A nanobody against a U-box domain from Streblomastix strix, reviewed mutation by mutation

The target is a U-box domain-containing protein from the protist Streblomastix strix, and the sequence used here may be one domain of a longer protein. U-box domains are best known from ubiquitin ligases. The binder is a nanobody, a single antibody domain that reaches its target mainly through three loops, CDR1, CDR2 and CDR3. Everything below, structures and outcomes alike, is computed; nothing has been measured, and whether any of these designs really binds is unknown. Residues are numbered sequentially along each chain as shown, not by an antibody numbering scheme.

Target sequence: MDPTREECERLQLLCGATHMIMVRPFKAPNGKYYDFINIQNYLGSKNSKAPDGSKLSMRDLKLDEDKQMEIQVFVMEHPNHPLIPKDYHEQMARLMK

Starting binder sequence: QVQLQESGGGLVQAGGSLRLSCAASGSTSGIVNIDWDRQAPGKQRELVATIYSNGGINYADSVKGRFTISRDNAKNTVYLQMNSLKPEDTAVYYCNALYLDSRGRLYDYWGQGTQVTVSS

The starting design sits on a patch of the target that mixes greasy and polar surface. Target F26, F36, M58 and L61 supply the greasy part, R59 brings a positive charge, and Q40, N41, L43 and G44 form a more polar edge. CDR3 covers the greasy part: binder L106 lies against F26, F36 and L61, L100 against F36, and L98 against M58 and R59. Binder V32 in CDR1 also touches F36. Binder D35 and D37 form salt bridges with target R59, and W110 rests on the same arginine. CDR2 takes the polar edge, with Y52 over Q40, L43, G44 and M58, N54 hydrogen-bonded to N41, and N58 hydrogen-bonded to the backbone of L43.

The first candidate carries Y52V, in CDR2, and the result is a large predicted loss. Y52 is a broad aromatic side chain spanning target Q40, L43, G44 and M58. With valine there, the model no longer places the binder on this site with any confidence. The likely reason is size: valine is too small to cover the surface that tyrosine covered. The starting design remains the current lead.

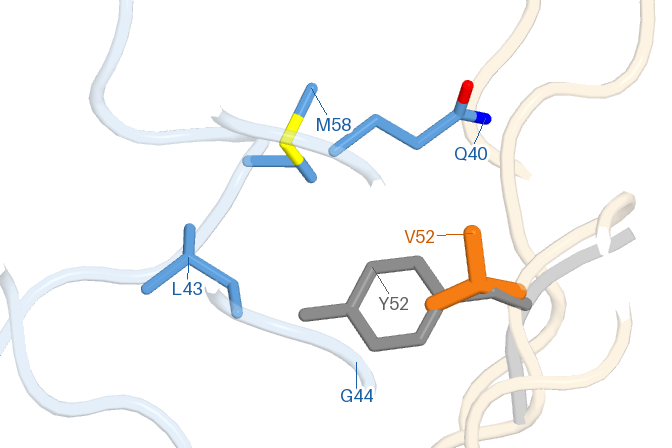
Close-up of Y52V, with the old side chain in gray, the new one in orange and target residues Q40, L43, G44 and M58 in blue. Throughout, dashed lines are the polar contacts of just the one model drawn; only those that persist from model to model count as bonds in the text.

The next candidate carries L106F, in CDR3, and it brings a predicted gain. L106 packed against target F26, F36 and L61. F106 keeps F26 and L61, gives up F36, and adds M58 and R59. Nearby, binder V32 now touches M58, S53 hydrogen-bonds to Q40 and N54 also rests on Q40, while D37 loses its salt bridge with R59, W110 its packing on R59, and Y52 its contact with M58. A plausible reason for the gain is that the larger, aromatic phenylalanine covers more of this largely greasy surface. L106F is carried forward in the current lead.

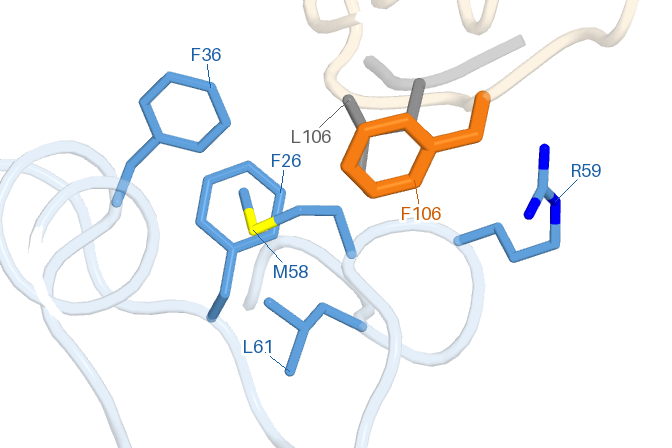
Close-up of L106F with target residues F26, F36, M58, R59 and L61.

Next comes L98I, also in CDR3, and it is a large predicted loss. L98 lies against target M58 and R59, and with isoleucine the prediction cannot settle on a binding arrangement. The two side chains are equally greasy and equal in size, differing only in where they branch, so the spot may be sensitive to shape. The contacts alone do not explain so steep a fall. The current lead is unchanged.

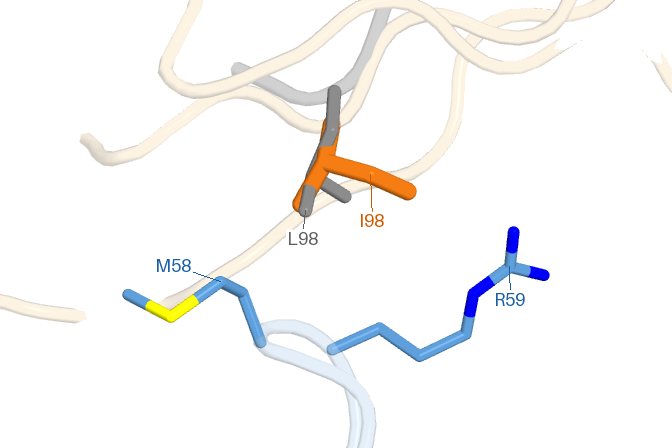
Close-up of L98I with target residues M58 and R59.

N54D, in CDR2, is tried next and gives another large predicted loss. N54 rests on target Q40 and hydrogen-bonds to N41. Aspartate is nearly the same size but negatively charged, and the modelled complex loses its definition. Both of those target residues are neutral, so the new charge probably has no partner to repay it for leaving water. N54 stays in the current lead.

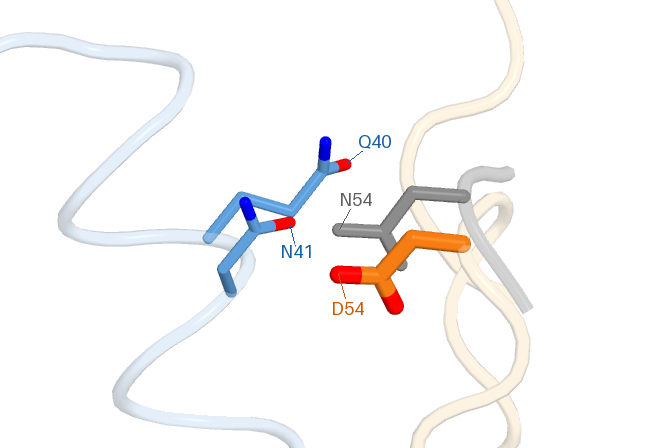
Close-up of N54D with target residues Q40 and N41.

D108R changes a CDR3 residue from negative to positive, and the prediction is a large loss. In the current lead, D108 forms a salt bridge with target R59. Arginine at 108 would set like charge against like, which is the probable reason that no dependable complex is predicted. D108 is kept.

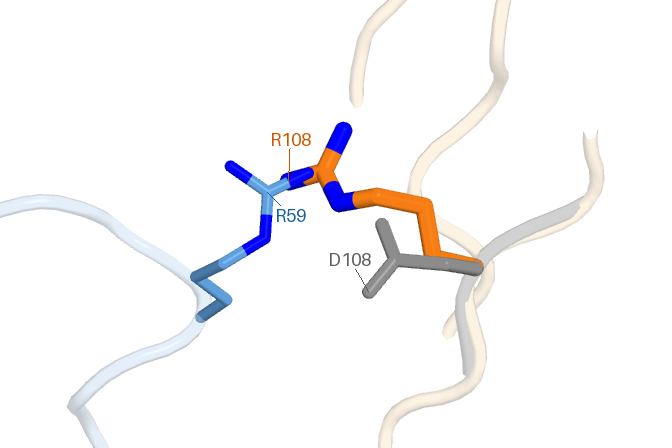
Close-up of D108R, the variant laid onto the earlier design's pose, with target residue R59.

The following candidate combines two mutations, D35Y + L98T, in CDR1 and CDR3, and takes a large predicted loss. D35 forms a salt bridge with target R59, and L98 packs against M58 and R59. Tyrosine cannot replace the negative charge, and threonine is smaller and more polar than leucine. Either change could plausibly hurt, but because they were made together, the loss of a trustworthy pose cannot be assigned to one of them. Neither is carried forward.

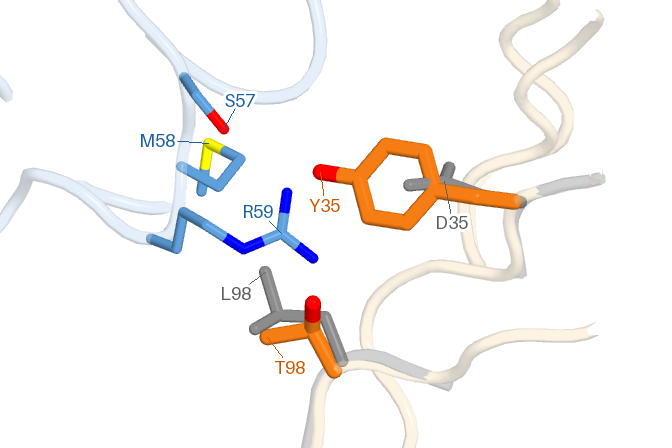
Close-up of D35Y + L98T, the variant laid onto the earlier design's pose, with target residues S57, M58 and R59.

V32R + N54D, another pair, spans CDR1 and CDR2 and is also a large predicted loss. V32 touches target F36 and M58, and its backbone hydrogen-bonds to Q40; N54 contacts Q40 and N41. Again the predicted binding arrangement is unreliable. N54D was already predicted to be very costly by itself, so this result says little about V32R, although a charged arginine looks a poor match for the greasy F36 and M58. The current lead stands.

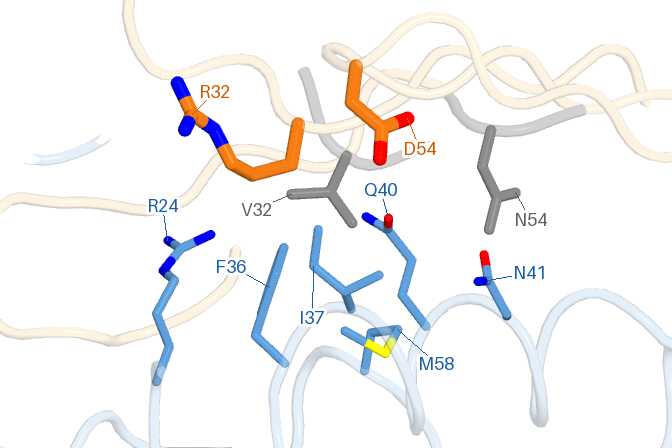
Close-up of V32R + N54D with target residues R24, F36, I37, Q40, N41 and M58.

L98Q returns to the CDR3 leucine, and the outcome is a large predicted loss. Glutamine is similar in length to leucine but polar, and it faces the same target pair, M58 and R59. The model again finds no position it can trust. Burying a polar group against M58 is a likely cost. L98 remains.

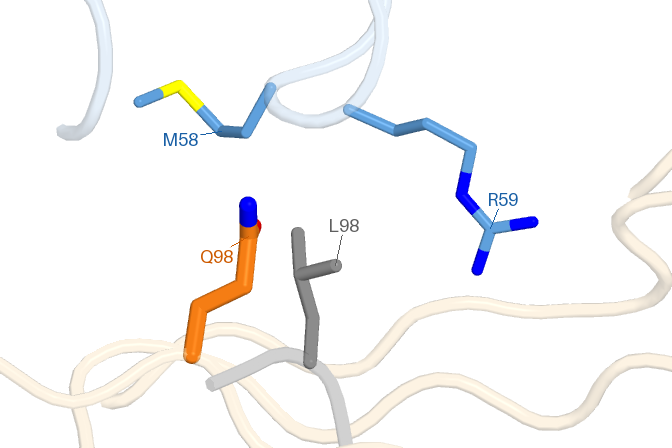
Close-up of L98Q with target residues M58 and R59.

G56R puts a long, positively charged side chain on CDR2 where there was none, and it yields a predicted gain. G56 made only marginal contact with target G44. R56 packs on target N41 and hydrogen-bonds to it. The whole binder also shifts: D35 gains a hydrogen bond to S45, and both D35 and D37 gain salt bridges with K46. In exchange, V32 loses its contact with M58 and its backbone hydrogen bond to Q40, and Y52 loses L43. The added reach and polarity of arginine plausibly help at this polar edge, though the shift means the gain may not come from R56's own contacts alone. G56R joins the current lead.

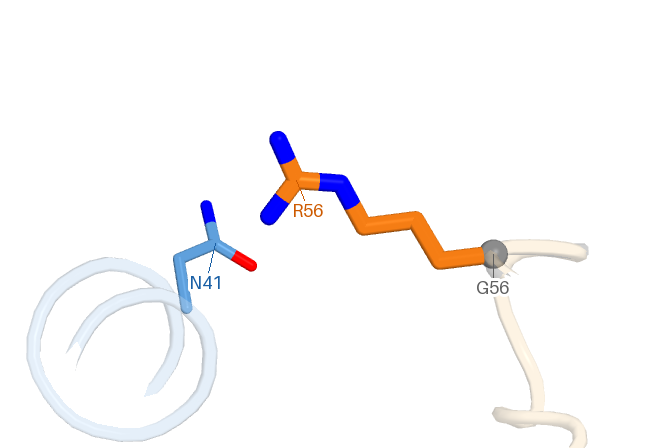
Close-up of G56R, the old binder laid onto the new pose, with target residue N41.

Y52W now revisits CDR2, and it is a predicted gain. In the shifted pose, Y52 packs on target Q40 and G44 and hydrogen-bonds to the backbone of S45. W52 gives up that hydrogen bond but packs on Q40, G44, S45 and M58. Around it, binder N33 gains a hydrogen bond to S45 and N54 one to N41, while R56 trades its hydrogen bond to N41 for one to the backbone of Q40. L47 loses its packing on K46, and T50 its hydrogen bond to S45. The larger aromatic surface of tryptophan is the probable source of the improvement, and it agrees with the poor forecast for the small valine. W52 is carried forward.

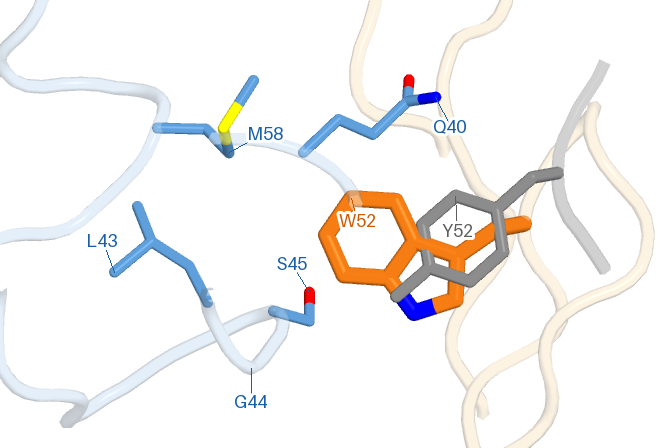
Close-up of Y52W with target residues Q40, L43, G44, S45 and M58.

L98F tests a larger, aromatic side chain at the CDR3 leucine, and the prediction is a large loss. L98 still packs on target M58 and R59 in the current lead; with phenylalanine, confidence in the complex collapses. The extra bulk may simply not fit. L98 is retained.

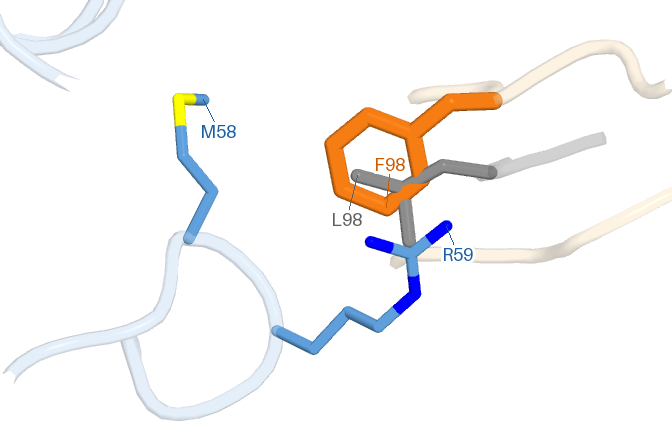
Close-up of L98F with target residues M58 and R59.

N33A, in CDR1, trims a side chain back to a single methyl group, and it is a predicted loss, though not a large one. N33 hydrogen-bonds to target S45, whereas A33 makes no lasting contact with the target. Elsewhere, T50 stops packing on S45, W52 loses Q40 and D108 no longer packs on R59. The simplest reading is that alanine is too short to do anything useful here. N33 stays for now.

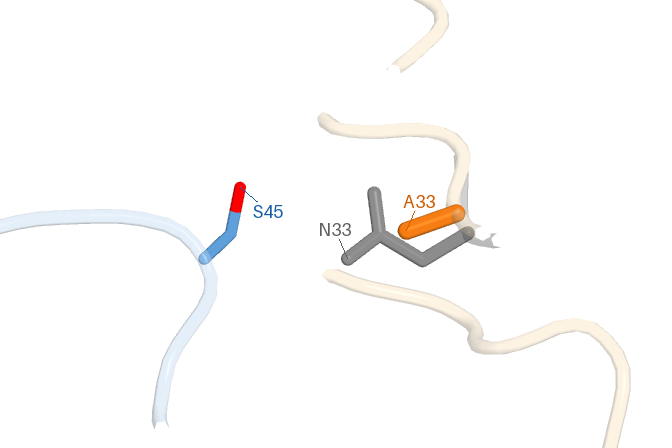
Close-up of N33A with target residue S45.

N33F + L100I pairs a CDR1 mutation with one in CDR3, and together they give a predicted gain. F33 replaces the hydrogen bond to target S45 with packing on the same residue. I100 holds the same neighbors as L100 did, F26 and F36. Binder V32 moves from F36 to Q40, L47 again packs on K46, and T50 regains its hydrogen bond to S45; N96 loses a hydrogen bond to R59, and G104 a backbone-to-backbone one with L63. The bulk of phenylalanine may help, but neither mutation was tested alone, so the credit cannot be divided. Both enter the current lead.

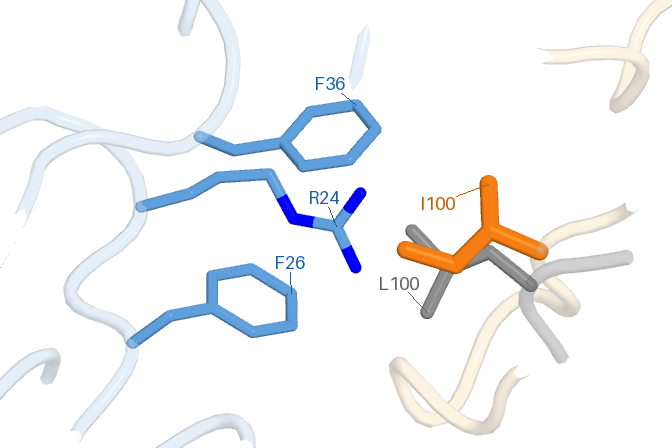
Close-up of L100I, one of the two mutations in this candidate, with target residues R24, F26 and F36.

L98D places a negative charge at the CDR3 leucine, and the result is a large predicted loss. On paper, an acid near target R59 sounds attractive. In the model, D98 only grazes M58 and R59 and forms no salt bridge, while L47 loses K46 and T50 stops packing on S45. A short, charged side chain is probably a poor replacement for greasy packing on M58. L98 is kept once more.

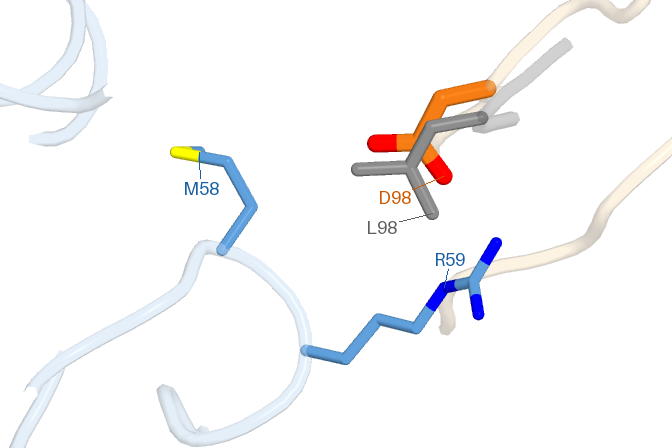
Close-up of L98D with target residues M58 and R59.

V32L, in CDR1, adds a little greasy bulk and leaves the prediction essentially level. V32 packs on target Q40, while L32 reaches F36 and M58 instead. That looks favorable, but W52 loses L43 and L98 loses M58, so the new contacts may be offset by those given up. With no predicted advantage, V32 stays in the current lead.

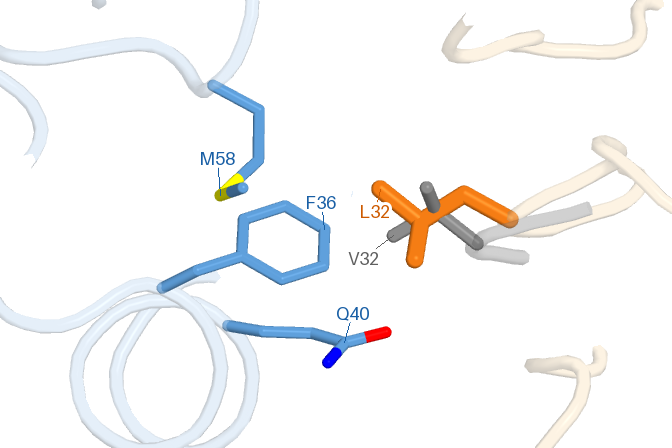
Close-up of V32L with target residues F36, Q40 and M58.

F33Y adds one hydroxyl group to the CDR1 phenylalanine, and it is a predicted loss. Y33 still packs on target S45 and gains hydrogen bonds to the backbone of S45 and to R59. The backbones of D101 and S102 also pick up hydrogen bonds to R24. The listed contacts therefore improve while the prediction worsens, and they do not explain why. F33 remains.

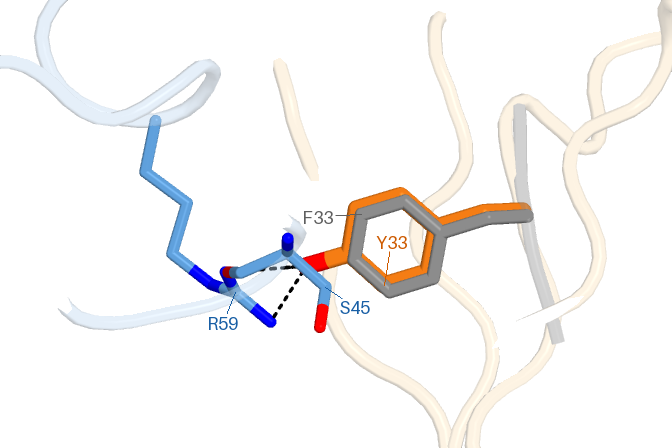
Close-up of F33Y with target residues S45 and R59.

The best design overall is therefore the one carrying N33F, Y52W, G56R, L100I and L106F, a large predicted gain over the starting nanobody, with a confidently modelled interface.

Best binder sequence: QVQLQESGGGLVQAGGSLRLSCAASGSTSGIVFIDWDRQAPGKQRELVATIWSNGRINYADSVKGRFTISRDNAKNTVYLQMNSLKPEDTAVYYCNALYIDSRGRFYDYWGQGTQVTVSS

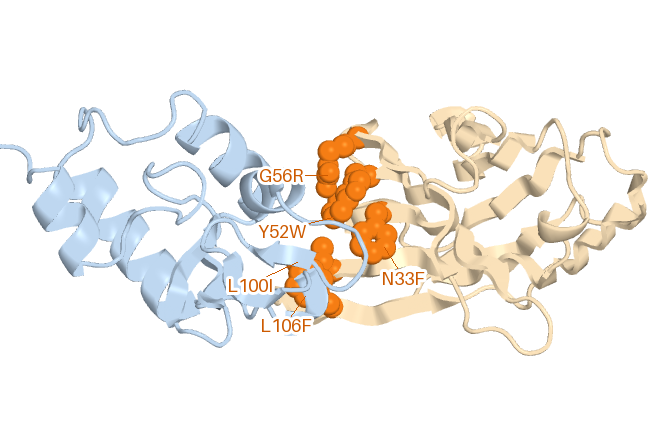
The whole complex, with the target in pale blue, the binder in pale orange and the side chains that differ from the starting design shown as orange spheres.

For this target, the predictions favor a binder that matches greasy with greasy and charge with opposite charge. At position 106, phenylalanine is preferred over leucine, covering target F26, F36, M58, R59 and L61 in the best design. Position 98 is the strictest: leucine over M58 and R59 is favored, and isoleucine, glutamine, phenylalanine and aspartate are all predicted to be very costly, with threonine failing only as part of a pair. Position 52 wants a large aromatic, tryptophan ahead of tyrosine, and not a small valine. Position 54 should stay a neutral asparagine facing N41, and arginine at 56 suits the neighboring polar edge. Aspartate at 108 should be kept to pair with R59, and reversing its charge is best avoided. D35 and D37 plausibly serve K46 in the same way, although neither has been tested alone. Position 33 favors phenylalanine over tyrosine, while its advantage over asparagine, like that of isoleucine at 100, rests on a paired change. Position 32 accepts valine or leucine about equally. Finally, extra hydrogen bonds are not a reliable guide by themselves, as F33Y shows.